The target was the PTS EIIA type-1 domain-containing protein from Bowdeniella.

Target sequence: MDTRELVIRAPFAGRVLELREVPDDVFSAAVLGPGLAIWPHLVKVPVIAPVGGDITAWHAHACAISPGDDAPAILVHLGLDTVALQGRGFSWHVKKAARVAQGQLMCAWDLSQIGNYLPVTPVVAMGKVDITRLADDEIEAGEALFSVATS

Starting minibinder, 93 residues: ESEDDDQELSEEARELIRQFEEELSRARSDEEALDVISKYLLRFVERGLFTRRASRRMYRIARRFARRRGPSPKFYRILEKLMSRFRNIFLQD

Computed backbone of the complex, before any changes:
């Protein structure tokens, strides 16, 4: 069986955490799939697409991108429990069901609006897939975060 | 009531729910059960079948499974958060 690697890139600059370090039971247990998380360095965070593909799900605090070709959808979940912000701090530049290129600006995220919620952001390859960490402990936007083995 | 919700699901959604329930019934641990639940939630989303009705039906099935197995509070907490997360990400009001 042929195996291909898809590189998932950091949606913004920050400190890289293993999912098990995220203080949220769903993400830390990797129930949605494997991945990493990033704690943003900036207060005004330009969020770029970690992979090219079709936006298959969208809400103010999260989106999922399907790269196609049997690759898993990639979830970017901006902060923890941030659905409670009801869109405050999120300015989206892309349409629902839009196609994006890797590196395309998707959202201007203003952390001054985050209140007591944590900005740590899981980036998850959804489903039962294998990933390989590529990131150091610090990362810049667009740098390789992890790769996903595809079949 | 819940039966009315089931009657309003599409044929494709009802078949997928039957598959979900069958596979969940074979899970031998909380971890396997959560894997099955997340797998089928994703399948519903990928096939454009994830609605509030489908979500409620899957939740009831998962809770019924949990009650029969004597589940831990941790399982219920993760289940609740998982279902809420999918609704908040994939459903629009």
């Amino acid at each position: 069986m042929d195996t291909r690697e898809l590189v998932i890139r950091a949606p913004f600059a920050g400190r890289v955490l293993e999912l098990r370090e995220v203080p949220d039971d769903v993400f830390s247990a990797a129930v949605l799939g494997p991945g990493l998380a990033i704690w943003p360095h900036l207060v005004k965070v330009p969020v770029i697409a970690p992979v090219g593909g079709d936006i298959t799900a969208w809400h103010a605090h999260a989106c999922a991108i399907s790269p196609g070709d049997d690759a898993p959808a990639i979830l970017v979940h901006l902060g923890l429990d941030t659905v409670a912000l009801q869109g405050r701090g999120f300015s989206w530049h892309v349409k629902k069901a839009a196609r994006v290129a890797q590196g395309q600006l998707m959202c201007a995220w203003d952390l001054s609006q985050i209140g007591n919620y944590l900005p740590v952001t899981p980036v998850v390859a959804m489903g039962k897939v294998d990933i390989t960490r590529l990131a150091d402990d610090e990362i810049e936007a667009g740098e390789a975060l992890f790769s996903v083995a595809t079949s | 009531e819940s039966e009315d919700d089931d009657q309003e699901l599409s044929e494709e959604a009802r078949e997928l729910i039957r598959q979900f329930e069958e596979e969940l019934s074979r899970a031998r641990s909380d971890e396997e059960a959560l894997d099955v639940i997340s797998k089928y939630l994703l399948r519903f989303v990928e096939r454009g079948l994830f609605t509030r009705r489908a979500s409620r039906r899957m939740y009831r099935i998962a809770r019924r499974f949990a009650r029969r197995r004597g589940p831990s509070p941790k399982f219920y907490r993760i289940l609740e958060k998982l279902m809420s997360r999918f609704r908040n990400i994939f459903l629009q009001d």

Every structure and every effect on binding below was computed, and none was measured.

## Step 1: arginine 87 to glutamate

Compared with the starting design, the binder carrying arginine 87 to glutamate showed essentially no change in predicted affinity. Arg87, in the binder's fifth helix, only grazed the target's His59, and glutamate did the same. Nearby, binder Ile89 stopped resting against target His77, at no evident cost. That a full charge reversal mattered so little suggested a side chain at the margin of the interface. The starting design remained the current lead.

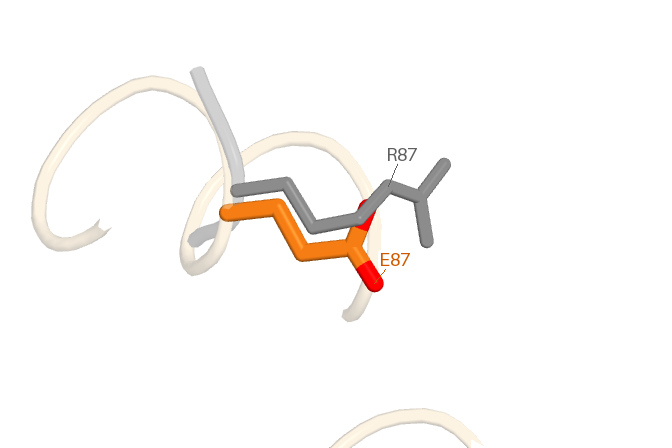
Arginine 87 to glutamate, with the old side chain in gray and the new one in orange; target residues, blue in these close-ups, are too distant to appear here. Each close-up shows one of several predicted models, with close polar atoms joined by dashes; a bond that most other predictions lack is treated as absent in the text.

## Step 2: phenylalanine 90 to glutamine

With phenylalanine 90 to glutamine, predicted binding went sharply downward. Phe90, at the end of helix 5, had laid its ring against the target's Ala57, Ala64 and Met126, and with glutamine the binder could no longer be placed reliably. Those target side chains are nonpolar and offer an amide little in exchange for the water it must shed, which probably explained the loss. The lead kept Phe90.

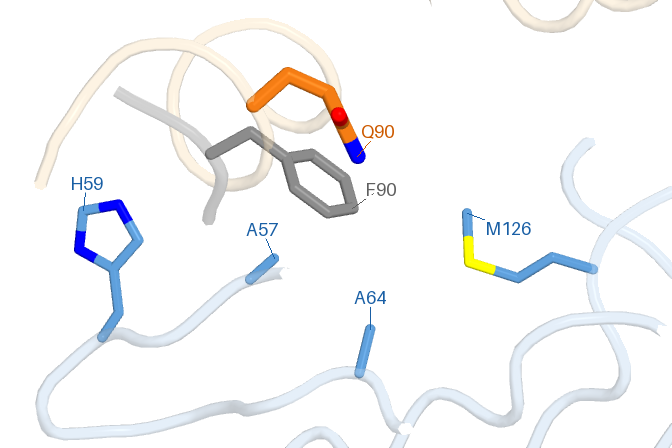
Phenylalanine 90 to glutamine, with target Ala57, His59, Ala64 and Met126.

## Step 3: isoleucine 89 to histidine

Isoleucine 89 to histidine, placed in the current lead, shifted predicted binding very unfavorably. Ile89, also in helix 5, had done double duty: its backbone hydrogen-bonded to target His59, while its side chain lay against target Leu75 and His77. The variant gave no trustworthy bound arrangement, so there were no new contacts to read. A flat, polar imidazole was presumably a poor substitute for a branched hydrocarbon here, and the mutation was dropped.

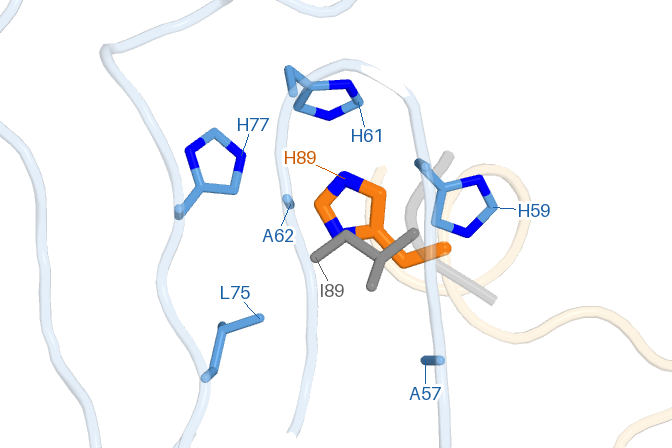
Isoleucine 89 to histidine, among target residues including His59, Leu75 and His77.

## Step 4: isoleucine 89 to valine

With isoleucine 89 to valine present, the binder's hold on the target was predicted to loosen. The setback was smaller than with histidine, although the binding geometry was again uncertain. Valine keeps isoleucine's branching and nonpolar character but is a carbon shorter, so it may have fallen short of target Leu75 and His77. Together, the two variants suggested that both chemistry and reach mattered at this position. Ile89 stayed.

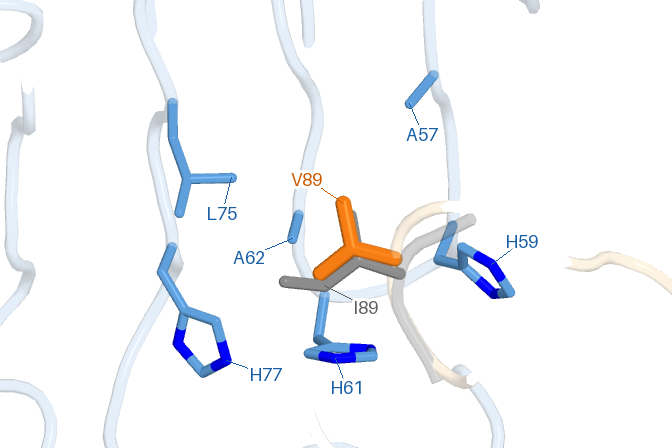
Isoleucine 89 to valine, near target Ala57, His59, Ala62, Leu75 and His77.

## Step 5: valine 45 to serine

The modeled complex suggested that valine 45 to serine tightened binding greatly relative to the current lead. Position 45 lies in the binder's third helix, and neither valine nor serine made a persistent contact with the target. Elsewhere, binder Ile89 lost its contact with target His77, and the backbone of binder Leu91 lost its hydrogen bond to target His59.

The contacts therefore did not explain the gain. A smaller, more polar residue might have altered how the binder's helices settled together, but that is conjecture. The Ser45 variant became the current lead.

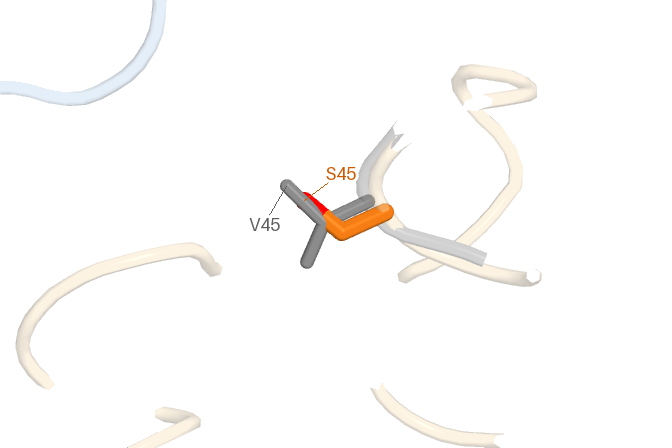
Valine 45 to serine, with no target residue near enough to be shown.

## Step 6: lysine 81 to arginine

The lysine 81 to arginine variant's predicted affinity was lower than that of the new lead. Lys81, in helix 5, had formed a salt bridge with target Asp24 and leaned against target Val26. Arginine spread its charge interactions across the target's Asp24, Asp25 and Asp81, but gave up the Val26 contact. Exposed salt bridges compete with water and often yield little, so the added pairing may not have repaid the lost nonpolar contact. Lys81 was retained.

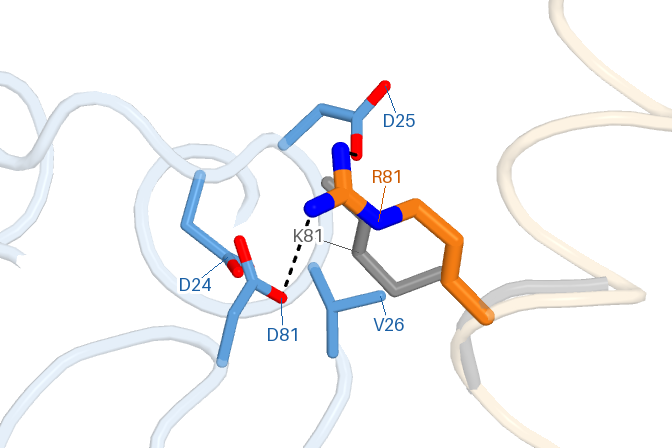
Lysine 81 to arginine, with target Asp24, Asp25, Val26 and Asp81.

## Step 7: phenylalanine 90 to lysine

Against the current lead, the binder carrying phenylalanine 90 to lysine showed a large loss of predicted affinity. Where the ring had covered target Ala57, Ala64 and Met126, lysine left the binder without a well-defined position. Its long hydrocarbon stem ends in a charge that is costly to bury, so the likely problem was the same as for glutamine: a polar group on a greasy patch. The mutation was discarded.

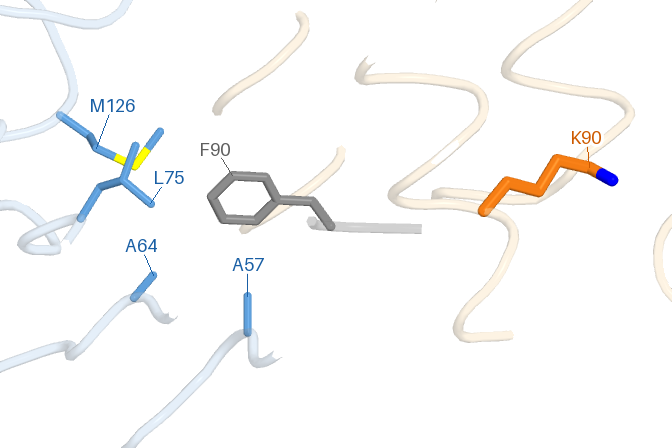
Phenylalanine 90 to lysine, with the variant laid onto the earlier design's pose beside target Ala57, Ala64, Leu75 and Met126.

## Step 8: arginine 77 to isoleucine

For arginine 77 to isoleucine, the direction of predicted binding was downward. Arg77, in helix 5, had made a salt bridge with target Asp25, whereas isoleucine hardly reached that residue. A short, uncharged side chain has nothing to offer a carboxylate, so losing the ion pair was the simplest reading. The lead was unchanged.

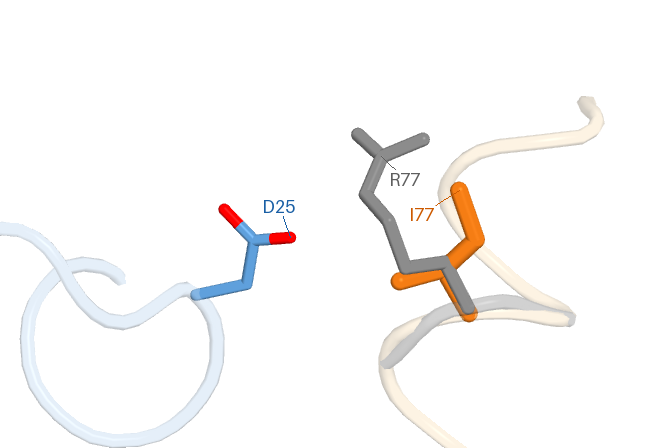
Arginine 77 to isoleucine, next to target Asp25.

## Step 9: leucine 34 to isoleucine

Introducing leucine 34 to isoleucine moved computed binding strongly in the unfavorable direction. Leu34, in helix 3, had only brushed target Val31. Isoleucine sat more firmly against it, but the neighboring binder residue Asp35 lost a salt bridge with target Lys128. Isoleucine branches right beside the backbone, which helices accommodate less easily, and it may have nudged this stretch out of position. Leu34 was kept.

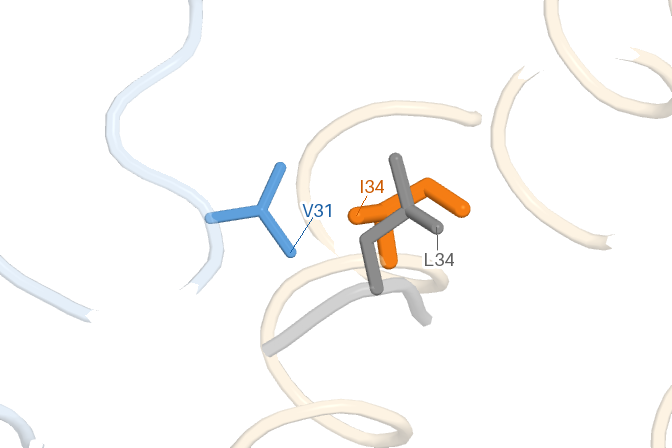
Leucine 34 to isoleucine, next to target Val31.

## Step 10: serine 38 to tyrosine

Once serine 38 was changed to tyrosine, the binder's modeled grip loosened drastically. Ser38, a turn further along helix 3, had nestled against target Val31 and hydrogen-bonded to its backbone. No dependable complex emerged with tyrosine. A serine that reaches the target's backbone implies a close approach, probably too close for an aromatic ring, and tyrosine's hydroxyl sits much too far out to stand in for serine's. Ser38 stayed.

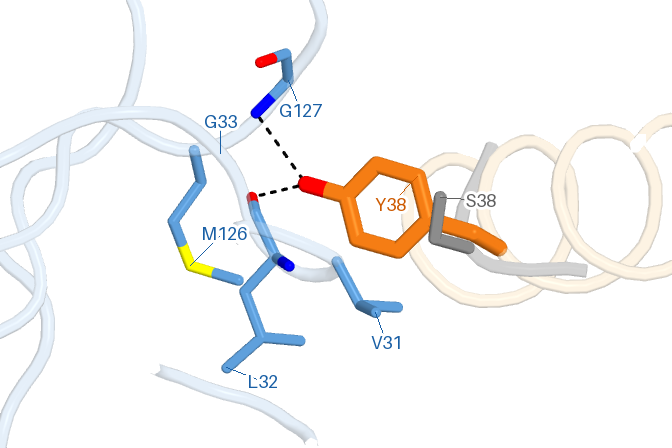
Serine 38 to tyrosine, with target Val31, Leu32, Gly33, Met126 and Gly127.

## Step 11: isoleucine 78 to arginine

Modeling suggested that isoleucine 78 to arginine greatly loosened binding versus the current lead. Ile78, in helix 5, had rested against target Asp25, and the arginine variant could not be positioned with any certainty. Having an acid nearby was evidently not enough to make a positive charge welcome. The site also lies near target Val26 and Val31, where a compact nonpolar side chain plausibly fitted better. The mutation was not carried forward.

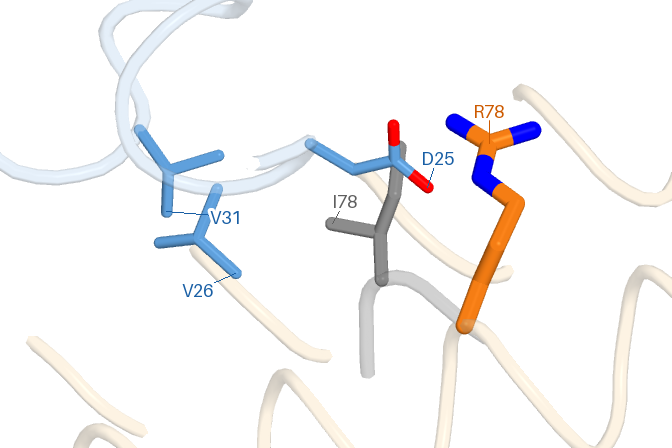
Isoleucine 78 to arginine, with target Asp25, Val26 and Val31.

## Step 12: leucine 82 to valine

The leucine 82 to valine variant appeared far lower in predicted affinity than the current lead. From helix 5, Leu82 had reached the target's Val26, Val31 and Leu32. Valine still met Val26 and Val31 but missed Leu32, and binder Phe86 lost its own contact with Leu32 as well. Shortening this side chain thus seemed to unravel a shared hydrophobic cluster, perhaps helped by valine's weaker preference for helices. The lead kept Leu82.

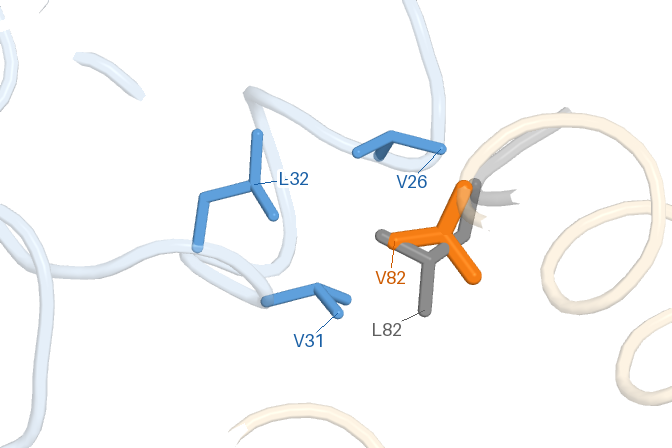
Leucine 82 to valine, with target Val26, Val31 and Leu32.

## Step 13: arginine 77 to histidine

Relative to the current lead, the binder with arginine 77 to histidine lost predicted affinity. Histidine lay against target Asp25 and hydrogen-bonded to it, but the salt bridge was gone. Histidine is mostly uncharged at neutral pH, so this agreed with the isoleucine result: the position seemed to want a long, positively charged side chain, and a hydrogen bond alone did not suffice. Arg77 remained.

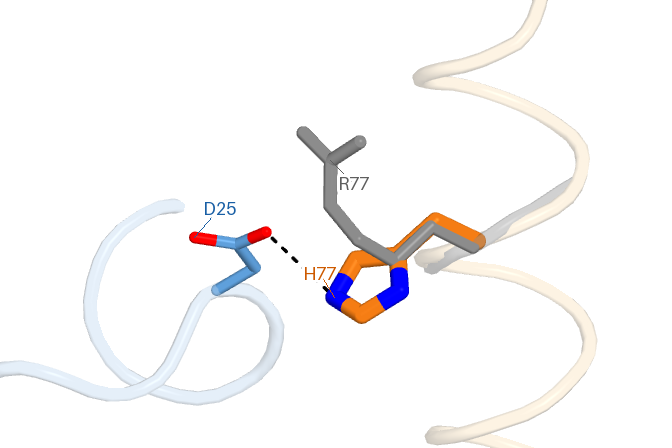
Arginine 77 to histidine, beside target Asp25.

## Step 14: leucine 34 to alanine

With leucine 34 to alanine, predicted binding moved neither up nor down to any real extent. Despite its size, alanine settled against target Val31, which leucine had only skimmed, and the salt bridge from binder Asp35 to target Lys128 was not lost. Leucine's bulk therefore looked dispensable. Since alanine and isoleucine both met Val31, isoleucine's penalty more likely came from its shape than from that contact. With nothing gained, Leu34 stayed.

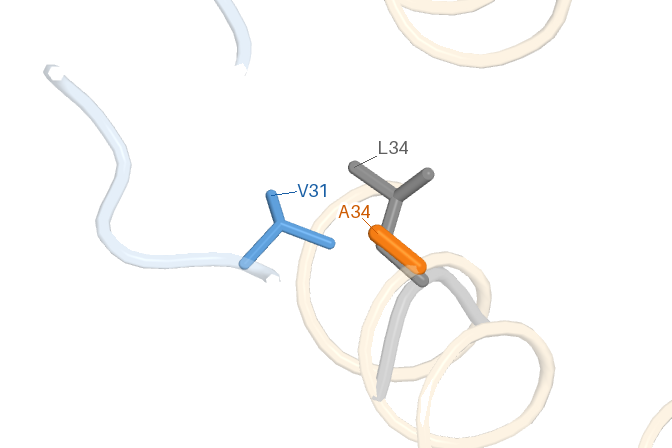
Leucine 34 to alanine, beside target Val31.

## Step 15: phenylalanine 90 to tyrosine

Phenylalanine 90 to tyrosine, put into the current lead, shifted predicted binding heavily for the worse. Tyrosine kept the contacts with target Ala57 and Met126 but lost Ala64, and binder Ile89 came away from target Ala62. The only chemical difference is a hydroxyl, which probably lacked room or a partner and displaced the ring. Alongside glutamine and lysine, this pointed to a site intolerant of polar groups, even on an aromatic ring. Phe90 was kept.

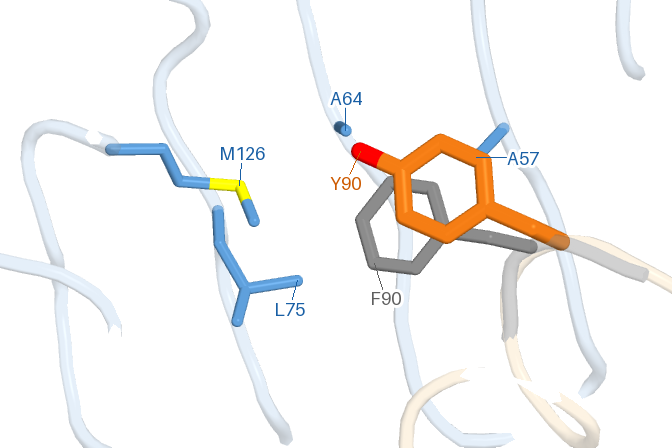
Phenylalanine 90 to tyrosine, with target Ala57, Ala64, Leu75 and Met126.

## Step 16: asparagine 88 to glutamate

With asparagine 88 to glutamate in place, the binder's hold was expected to weaken a great deal. Asn88, in helix 5, had touched target Val83 and made a backbone hydrogen bond to target His59, and glutamate preserved both. The contacts thus left the drop unexplained. An added negative charge facing a target surface that already carries aspartates was one possible cause. The lead retained Asn88.

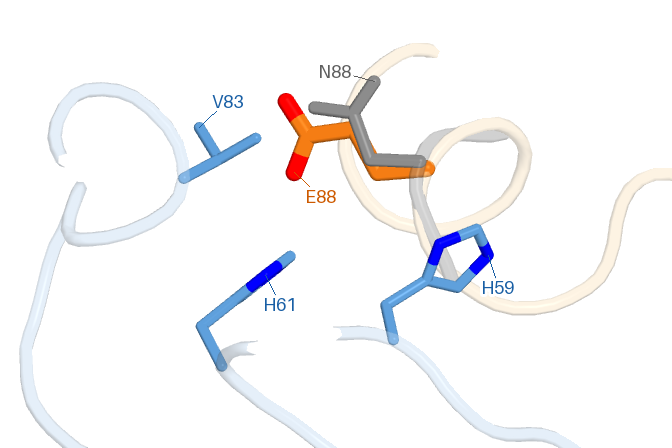
Asparagine 88 to glutamate, with target His59, His61 and Val83.

## Step 17: arginine 85 to isoleucine

The modeled complex indicated that arginine 85 to isoleucine tightened binding over the current lead. Arg85, in helix 5, had formed salt bridges with target Asp24 and Asp81 and lain against target Phe27 and His77. Isoleucine gave up the salt bridges and His77, kept Phe27, and added target Val26 and Leu32. Further along the helix, binder Ile89 gained a contact with target Ala57 and a backbone-to-backbone hydrogen bond with target Trp58.

Isoleucine probably extended the hydrophobic cluster around binder Leu82 and Phe86 and let the helix seat more snugly. Target Asp24 and Asp81 also still had a partner in binder Lys81, which may have softened the loss of arginine. This variant became the lead.

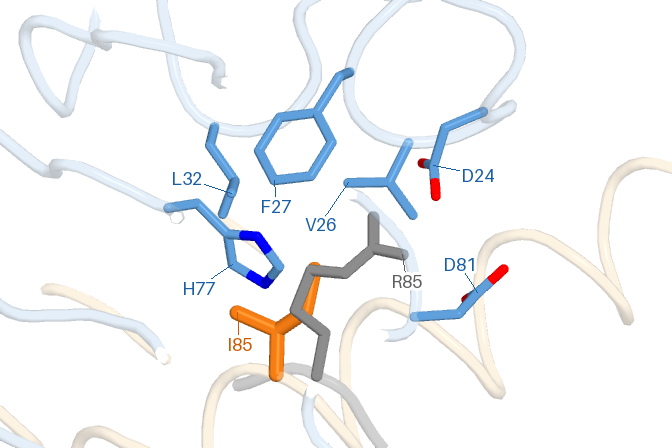
Arginine 85 to isoleucine, with target Asp24, Val26, Phe27, Leu32, His77 and Asp81.

## The final design and what the target wants

The best design overall combined valine 45 to serine with arginine 85 to isoleucine. It was predicted to bind far better than the starting design, and its interface was modeled with confidence.

Final sequence: ESEDDDQELSEEARELIRQFEEELSRARSDEEALDVISKYLLRFSERGLFTRRASRRMYRIARRFARRRGPSPKFYRILEKLMSIFRNIFLQD

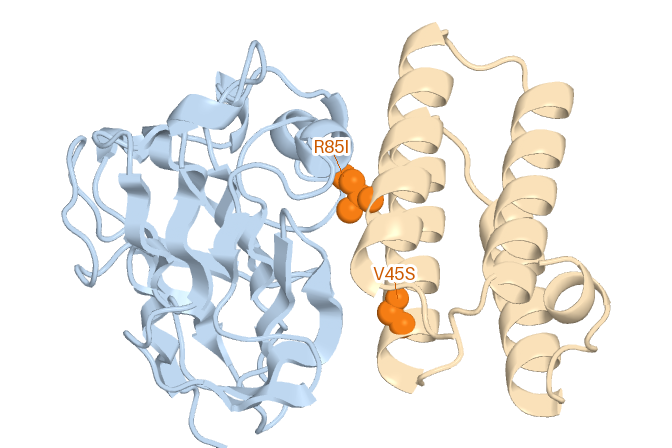
The whole final complex, with the target in pale blue, the binder in pale orange and the side chains that differ from the start as orange spheres.

The predictions favored a closely fitted nonpolar face on binder helix 5. Leu82, Ile85 and Phe86 together covered the target's Val26, Phe27, Val31 and Leu32, while Ile89 and Phe90 covered the target's Ala57, Ala62, Ala64 and Met126. The backbone at binder positions 88 and 89 added hydrogen bonds to target His59 and Trp58. Positive charge was favored at particular places, with binder Arg77 facing target Asp25 and binder Lys81 facing target Asp24 and Asp81, whereas isoleucine beat arginine at binder positions 78 and 85.

On helix 3, the predictions favored small Ser38 against target Val31, leucine or alanine at position 34, and serine over valine at position 45, although it made no lasting target contact. Binder Asp35 paired with target Lys128 and binder Leu42 met target Met126, but these, like Phe86, were never mutated, so their importance was untested.

The binder changes to avoid, by these predictions, were polar groups at 89 or 90, shortening 82 or 89 to valine, a bulky ring at 38, isoleucine at 34, glutamate at 88, arginine at 81 and removal of the charge at 77. Extra salt bridges were no guarantee of better predicted binding, and even conservative swaps were costly where the nonpolar fit was close.